Target, 4-oxalocrotonate tautomerase from Symbiobacterium: MHRERSDRPMPFVTVDHFAGVDPQVRRLLQQRVAQVVVETLGAPPENVRVFTRAFSPEDAYRGDGDAAAALPMIRVELMSGRPLELKRRLMVALARTVAETLEVDVAQIRTVMYENEPYHFCFGETPR

Starting nanobody (VHH): QVQLQESGGGLVQAGGSLRLSCAASGTDLSRYSLGWYRQAPGKERELVAGIIKSLPPVYADSVKSRFTISRDNAKNTVYLQMNSLKPEDTAVYYCAALRALASLGNYWGQGTQVTVSS

The predicted pose of the binder on its target:
């Protein structure tokens, strides 16, 4: 298994979901998402950060009025340069993980990837 | 109603092994995400190992490669195989059956003590 170098920043994953998720399930989700990232990318676990954000039903909307379908959303921040096949595998695995854990239809999930150059990062006080 | 009963805890010397079992009644465990949690005195309850539906198991870093979670759907039971035990693993171990929405309710066992002596 190819392991990514520890001096490479990212990845970060944010999962936006509706409120009411059991706290233990939220923690399981965070841990499982981190594991998917590590296994798929070979990233050092210490470089992976996972965030979950809970929205009241009144705080999300889909443009056709189907507000319940506005979430979950997955946002992945990752350094550029990885092969497209790998990025697609990651996005699919993340969507599957979130759908299974939150018990929602995977077709409802939208995943967006944001890529950055290394010089867009700063580790504490150390620019990369 | 739904009940979870842990068994298999006890006193064991460091380096030894134990197998915890959690038998469920009143529901089909295959419909739940399952977890083993532990709580040492003065500490918060932490996830040790979990099975989320059809996904591969998740483990706390402190137990990775030493512990294995598994389920036997025919026996409606979830297991935690604990190898190479350390004094730091001493805790009350709980099994849990979880649903995503808090309003659907969770089920927890009453816990089984694991004590690892030097």
């Amino acid at each position: 298994m190819h392991r990514e170098r520890s001096d490479r920043p990212m990845p970060f994953v944010t999962v936006d979901h509706f409120a009411g998720v059991d706290p233990q399930v939220r923690r399981l989700l965070q841990q499982r998402v981190a594991q998917v990232v590590v296994e798929t990318l070979g990233a050092p676990p210490e470089n992976v950060r996972v965030f979950t954000r809970a929205f009241s039903p009144e705080d999300a909307y889909r443009g056709d009025g189907d507000a319940a379908a506005a979430l979950p959303m997955i946002r992945v921040e990752l350094m550029s340069g990885r092969p497209l096949e790998l990025k697609r595998r990651l996005m699919v695995a993340l969507a599957r993980t979130v759908a299974e854990t939150l018990e929602v239809d995977v077709a409802q999930i939208r995943t967006v990837m944001y890529e950055n150059e290394p010089y867009h990062f700063c580790f504490g006080e150390t620019p990369r | 109603q739904v009940q979870l009963q842990e068994s298999g805890g006890g006193l064991v010397q460091a380096g030894g092994s134990l197998r915890l079992s959690c038998a469920a009644s009143g529901t089909d465990l295959s419909r739940y995400s399952l977890g083993w949690y532990r709580q040492a005195p003065g500490k918060e309850r932490e996830l040790v190992a979990g099975i989320i539906k059809s996904l591969p198991p998740v483990y706390a870093d402190s137990v990775k490669s030493r512990f294995t979670i598994s389920r036997d759907n025919a026996k409606n039971t979830v297991y935690l195989q604990m190898n190479s035990l350390k004094p730091e693993d001493t805790a009350v171990y709980y099994c849990a059956a979880l649903r995503a929405l808090a309003s659907l309710g969770n089920y927890w066992g009453q816990g089984t003590q694991v004590t690892v002596s030097s």

The site was mostly helical, taking in target Q24, V25, L28, Q31, R32 and Q35 on one stretch and R96, T97 and E100 through L102 on another. Target loops added G20, V21, D22 and E103. Numbering runs sequentially along each chain and follows no antibody scheme. All the structures and binding outcomes here were computed, and none was measured. Each variant carried one substitution in the nanobody and was compared with the running best, initially the starting design.

A102V altered a CDR3 alanine that rested against target D22 and made a backbone-to-backbone hydrogen bond with G20. The substitution was predicted to be severely damaging, and the variant had no reliable docked structure. With the two main chains so close, there may have been too little room for a branched side chain.

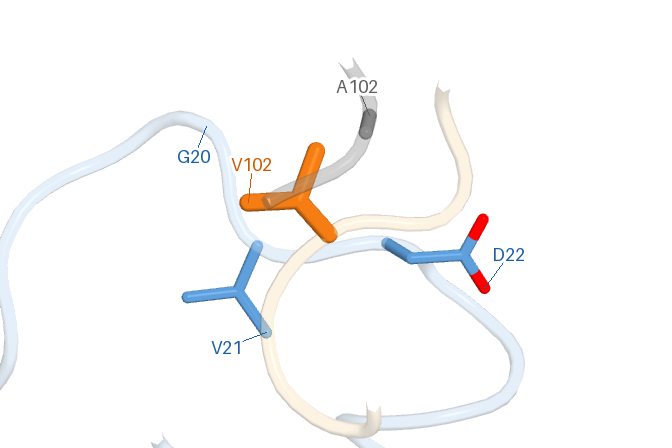
A102V overlaid on the earlier design's pose near target G20, V21 and D22, with the old side chain gray, the new one orange and target residues blue. Dashes in these pictures mark polar contacts in a single prediction; the description keeps to bonds found in a majority of the models.

In CDR2, L55N replaced a leucine that lay against target T97 and E100. This was predicted to diminish binding sharply, and the nanobody could not be placed with confidence. Threonine and glutamate both have nonpolar carbons alongside their polar groups, and leucine probably covered these better than a short amide could.

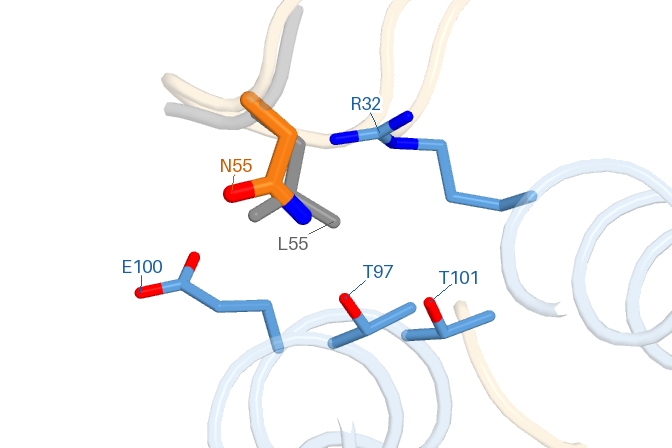
L55N superimposed on the earlier design's pose, with target R32, T97, E100 and T101.

I52E changed the CDR2 isoleucine that reached across both helical stretches, touching target L28, R32, E100 and T101. The variant underperformed badly in silico and gave no dependable binding mode. Although R32 might look like a salt-bridge partner, a glutamate here would probably be partly buried beside a leucine and another acid.

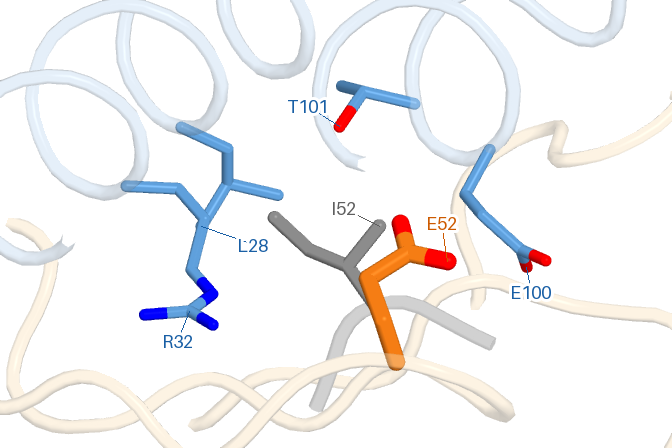
I52E overlaid on the earlier design's pose among target L28, R32, E100 and T101.

L98I swapped the CDR3 leucine contacting target V25 for its isomer. The prediction was that this would be very harmful, with no trustworthy complex to inspect. The two residues have the same size and similar hydrophobicity, so shape was the likely cause: isoleucine branches one carbon closer to the backbone.

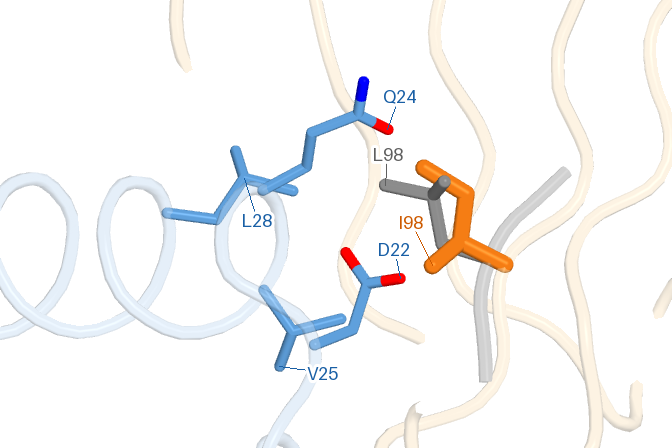
L98I shown with target D22, Q24, V25 and L28.

A100V enlarged a CDR3 alanine that sat against target L102 and E103, while its backbone hydrogen-bonded to D22 and E103. A steep drop in binding was predicted, and the placement of the nanobody became uncertain. Two extra methyl groups could have pushed the loop too far out to make those hydrogen bonds.

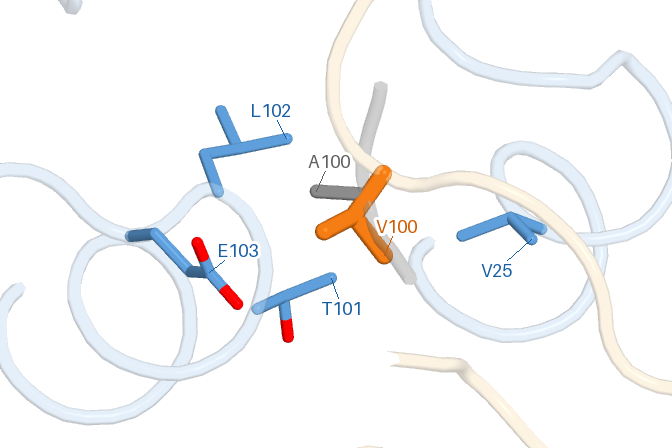
A100V beside target V25, T101, L102 and E103.

I52N put a neutral amide in place of the isoleucine lying on target L28, R32, E100 and T101. It was predicted to be highly damaging and yielded no convincing docked arrangement. Since asparagine and glutamate both fared poorly, charge repulsion alone was an unlikely explanation, and the shared problem was probably the loss of hydrophobic packing.

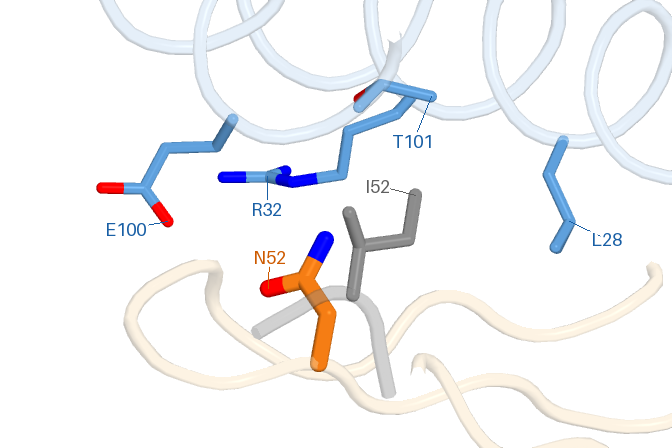
I52N superimposed on the earlier design's pose, with target L28, R32, E100 and T101.

N106S shortened a CDR3 asparagine that hydrogen-bonded to target D22. This was predicted to boost binding, and the variant became the running best. The serine only grazed D22, and elsewhere nanobody K53 lost contact with target E100 and nanobody P56 stopped packing against target R32. These changes did not explain the gain, but they suggested that the asparagine's hydrogen bond was dispensable.

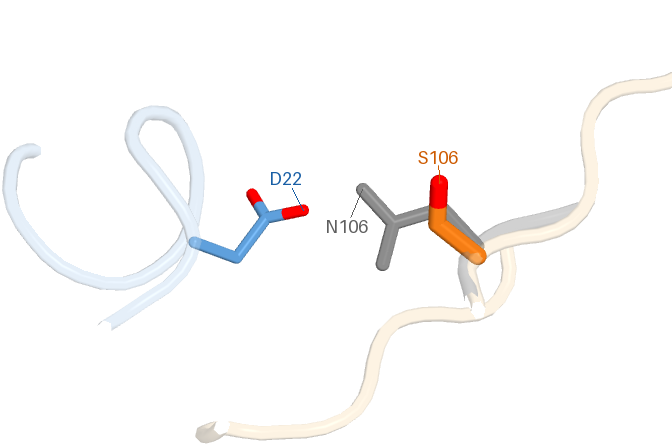
N106S next to target D22.

With N106S in place, S54T added a methyl group to a CDR2 serine that hydrogen-bonded to target E100. The substitution was predicted to be harmless but offered no clear advantage, so serine stayed. Threonine made the same hydrogen bond, which suggested that the hydroxyl did the work and the methyl added little.

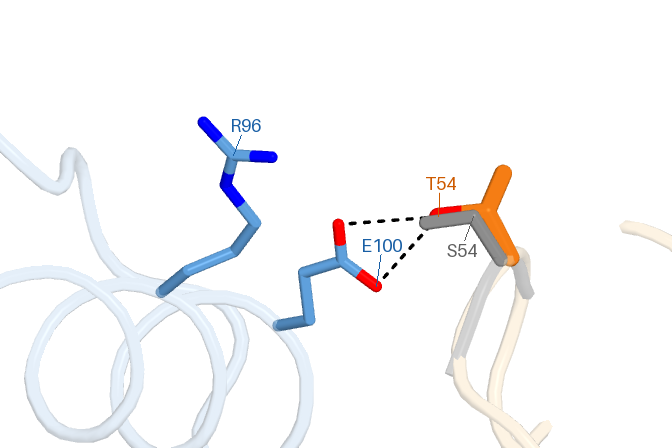
S54T with target R96 and E100.

R99Y removed the CDR3 arginine that lay along target E103 and formed a salt bridge with it. In silico, the variant fell far below the running best, and its binding mode was unresolved. Tyrosine can donate a hydrogen bond, but it has neither the positive charge nor the flexible reach that probably suited this glutamate.

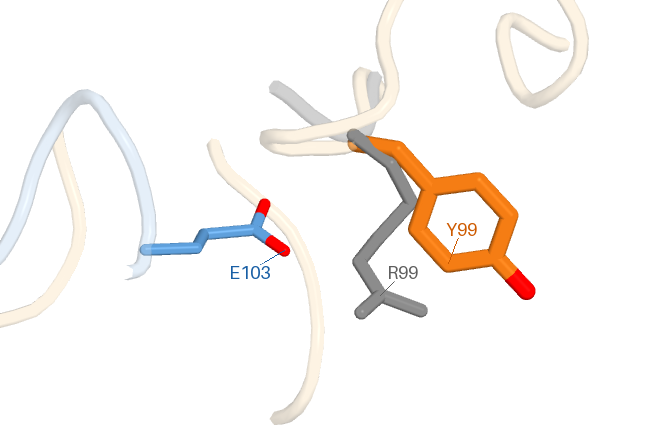
R99Y overlaid on the earlier design's pose beside target E103.

S33T modified a CDR1 serine that had no consistent contact with the target. The change was predicted to be advantageous and was carried forward with N106S as the new running best. The threonine just brushed target L28. Nearby, nanobody K53 gained contacts with target E100 and E103. Around target R32, nanobody P56 regained its packing but lost a backbone hydrogen bond, and nanobody L55 lost contact. The added methyl may have helped indirectly, by changing how CDR2 settled on the helices.

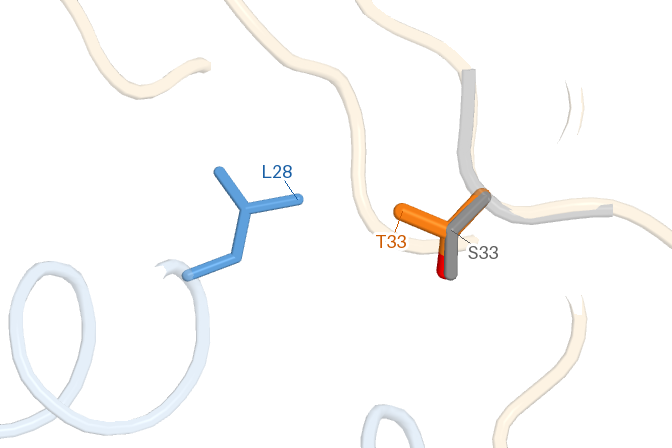
S33T near target L28.

L55W introduced a large ring where the leucine, in this running best, touched target R96, T97 and E100. It was predicted to be harmful. Tryptophan kept those neighbors, reached R32 and A93 as well, and hydrogen-bonded to E100. However, nanobody K53 came away from target E103, and nanobody S54 lost the hydrogen bond it had by then formed with target R96. The ring seemed to gain its own contacts at the expense of the rest of the loop.

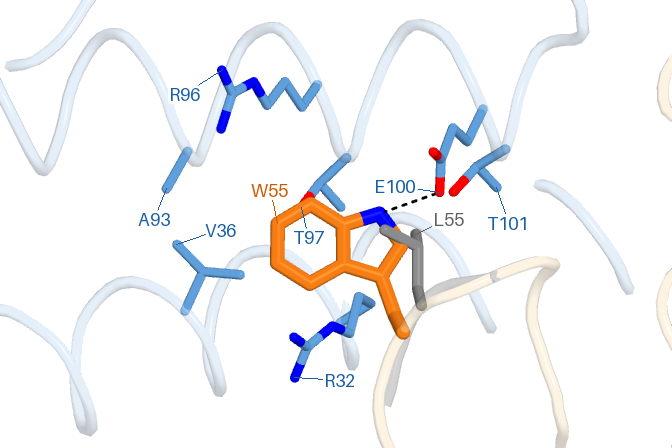
L55W among target R32, V36, A93, R96, T97, E100 and T101.

A100G stripped the methyl from the alanine nestled against target L102 and E103. This was predicted to diminish binding greatly. The backbone hydrogen bonds to target D22 and E103 survived, but the packing on L102 and E103 disappeared, as did the bond from nanobody S54 to target R96. Together with A100V, this pointed to a space that fitted one methyl group, though glycine may also have made the loop too flexible.

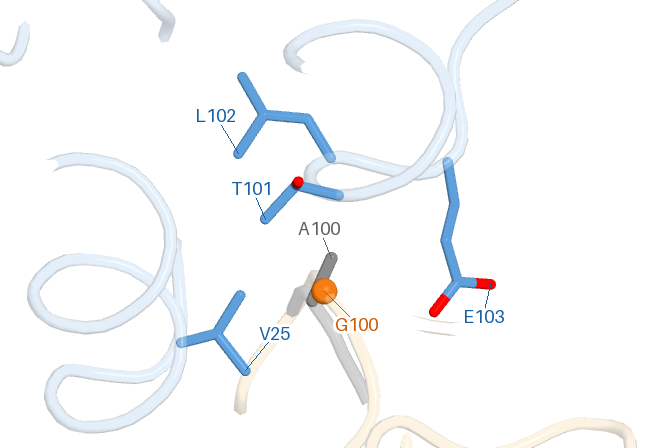
A100G with target V25, T101, L102 and E103.

K53T replaced the CDR2 lysine that stretched across target E100 and E103. The variant underperformed the running best in silico. Threonine made only a glancing contact with E100, and at target R96 the hydrogen bond from nanobody S54 was lost, although nanobody P56 recovered its backbone bond to target R32. A long, positive side chain probably suited this acidic patch better, even though the lysine had shown no salt bridge.

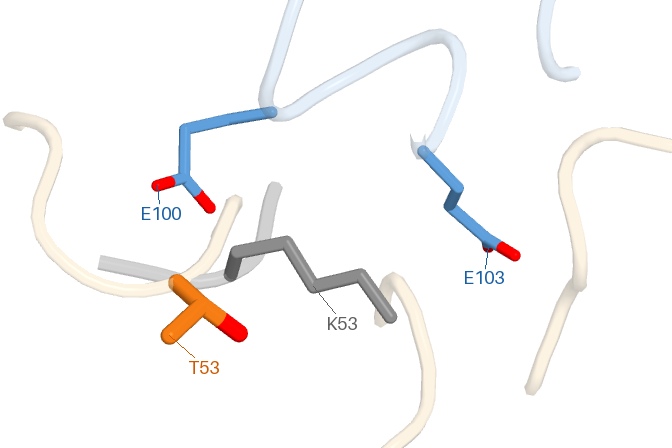
K53T beside target E100 and E103.

S54Y exchanged the serine hydrogen-bonded to target R96 for a tyrosine. Heavy damage to binding was predicted. The bond to R96 was gone, and the new residue hardly reached target E100. Threonine had been tolerated in the earlier background, so the position appeared to suit a hydroxyl held close to the backbone, whereas tyrosine carries it at the far end of a bulky ring.

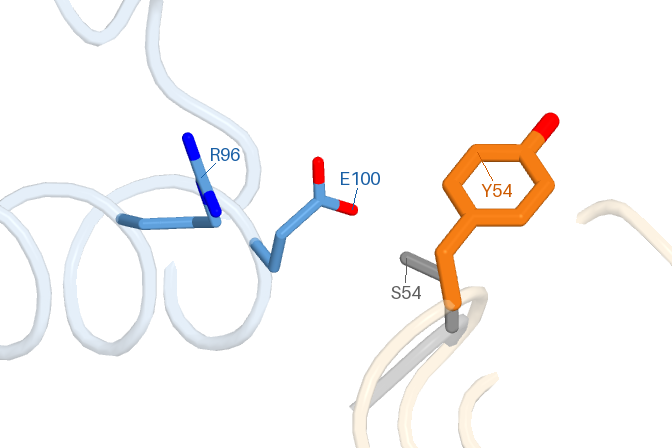
S54Y with target R96 and E100.

L98A trimmed back the leucine resting on target V25. The result was a much weaker showing in silico, with no credible model of the complex. Alanine was presumably too short to cover V25. Read alongside L98I, this suggested that both the reach and the branching pattern of leucine mattered.

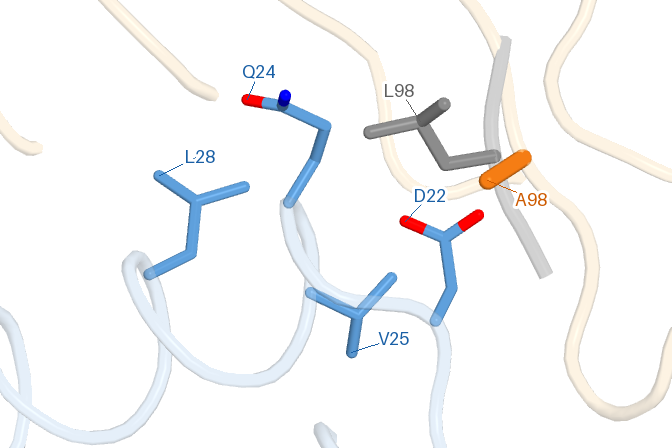
L98A superimposed on the earlier design's pose, with target D22, Q24, V25 and L28.

L55H placed an imidazole ring where leucine met target R96, T97 and E100. The substitution was predicted to diminish binding. Histidine touched R32, T97 and E100 and hydrogen-bonded to E100, but no longer packed against R96. As with tryptophan, nanobody K53 lost target E103 and nanobody S54 lost its bond to target R96. Across the three replacements, a nonpolar, non-aromatic side chain seemed the best fit here, and a new hydrogen bond did not make up for losing it.

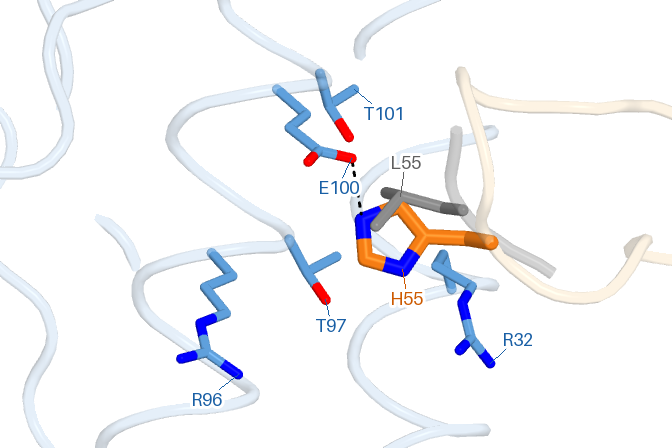
L55H among target R32, R96, T97, E100 and T101.

The best design overall carried S33T and N106S. It far outperformed the starting nanobody in silico, and its interface was predicted with confidence.

Final sequence: QVQLQESGGGLVQAGGSLRLSCAASGTDLSRYTLGWYRQAPGKERELVAGIIKSLPPVYADSVKSRFTISRDNAKNTVYLQMNSLKPEDTAVYYCAALRALASLGSYWGQGTQVTVSS

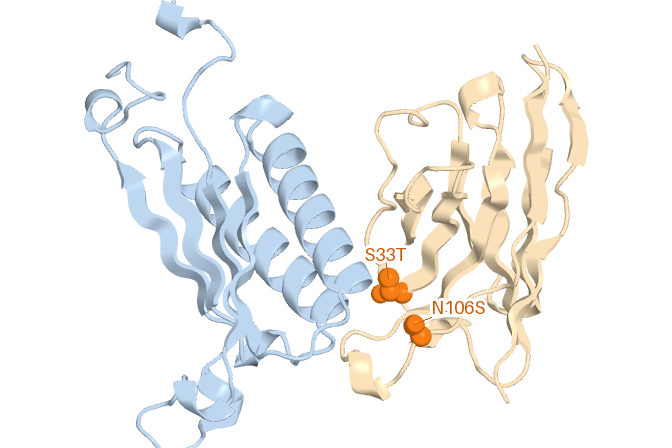
The whole final complex, with the target pale blue, the nanobody pale orange and the side chains that differ from the start as orange spheres.

For this target, the predictions favor well-fitted aliphatic side chains on the helices. That means isoleucine at nanobody position 52 against target L28, R32 and T101, leucine at 55 against R96, T97 and E100, and leucine at 98 against V25. Nanobody Y37 and W108 on target Q24, L47 on L28, P56 on R32, and V58 on L28, Q31 and R32 completed the modelled surface, but they were never varied.

Where CDR3 runs close to the target's loops, the predictions favor alanine at nanobody positions 100 and 102, with the backbone hydrogen-bonding to target G20, D22 and E103. The acidic patch at target E100 and E103 appears to want long, positive side chains, supplied by nanobody K53 and R99, with a small hydroxyl residue at 54 near target R96 and E100. At the margins, threonine was preferred to serine at nanobody position 33, and serine to asparagine at 106, though neither made much direct contact.

The substitutions to avoid, on these predictions, are polar residues at nanobody position 52, an amide or a ring at 55, a shorter or differently branched residue at 98, valine at 100 or 102, glycine at 100, a bulky ring at 54, and loss of the basic side chain at 53 or 99. Extra contacts were a poor guide to computed binding, so a substitution is best judged by what happens to its neighbors as well.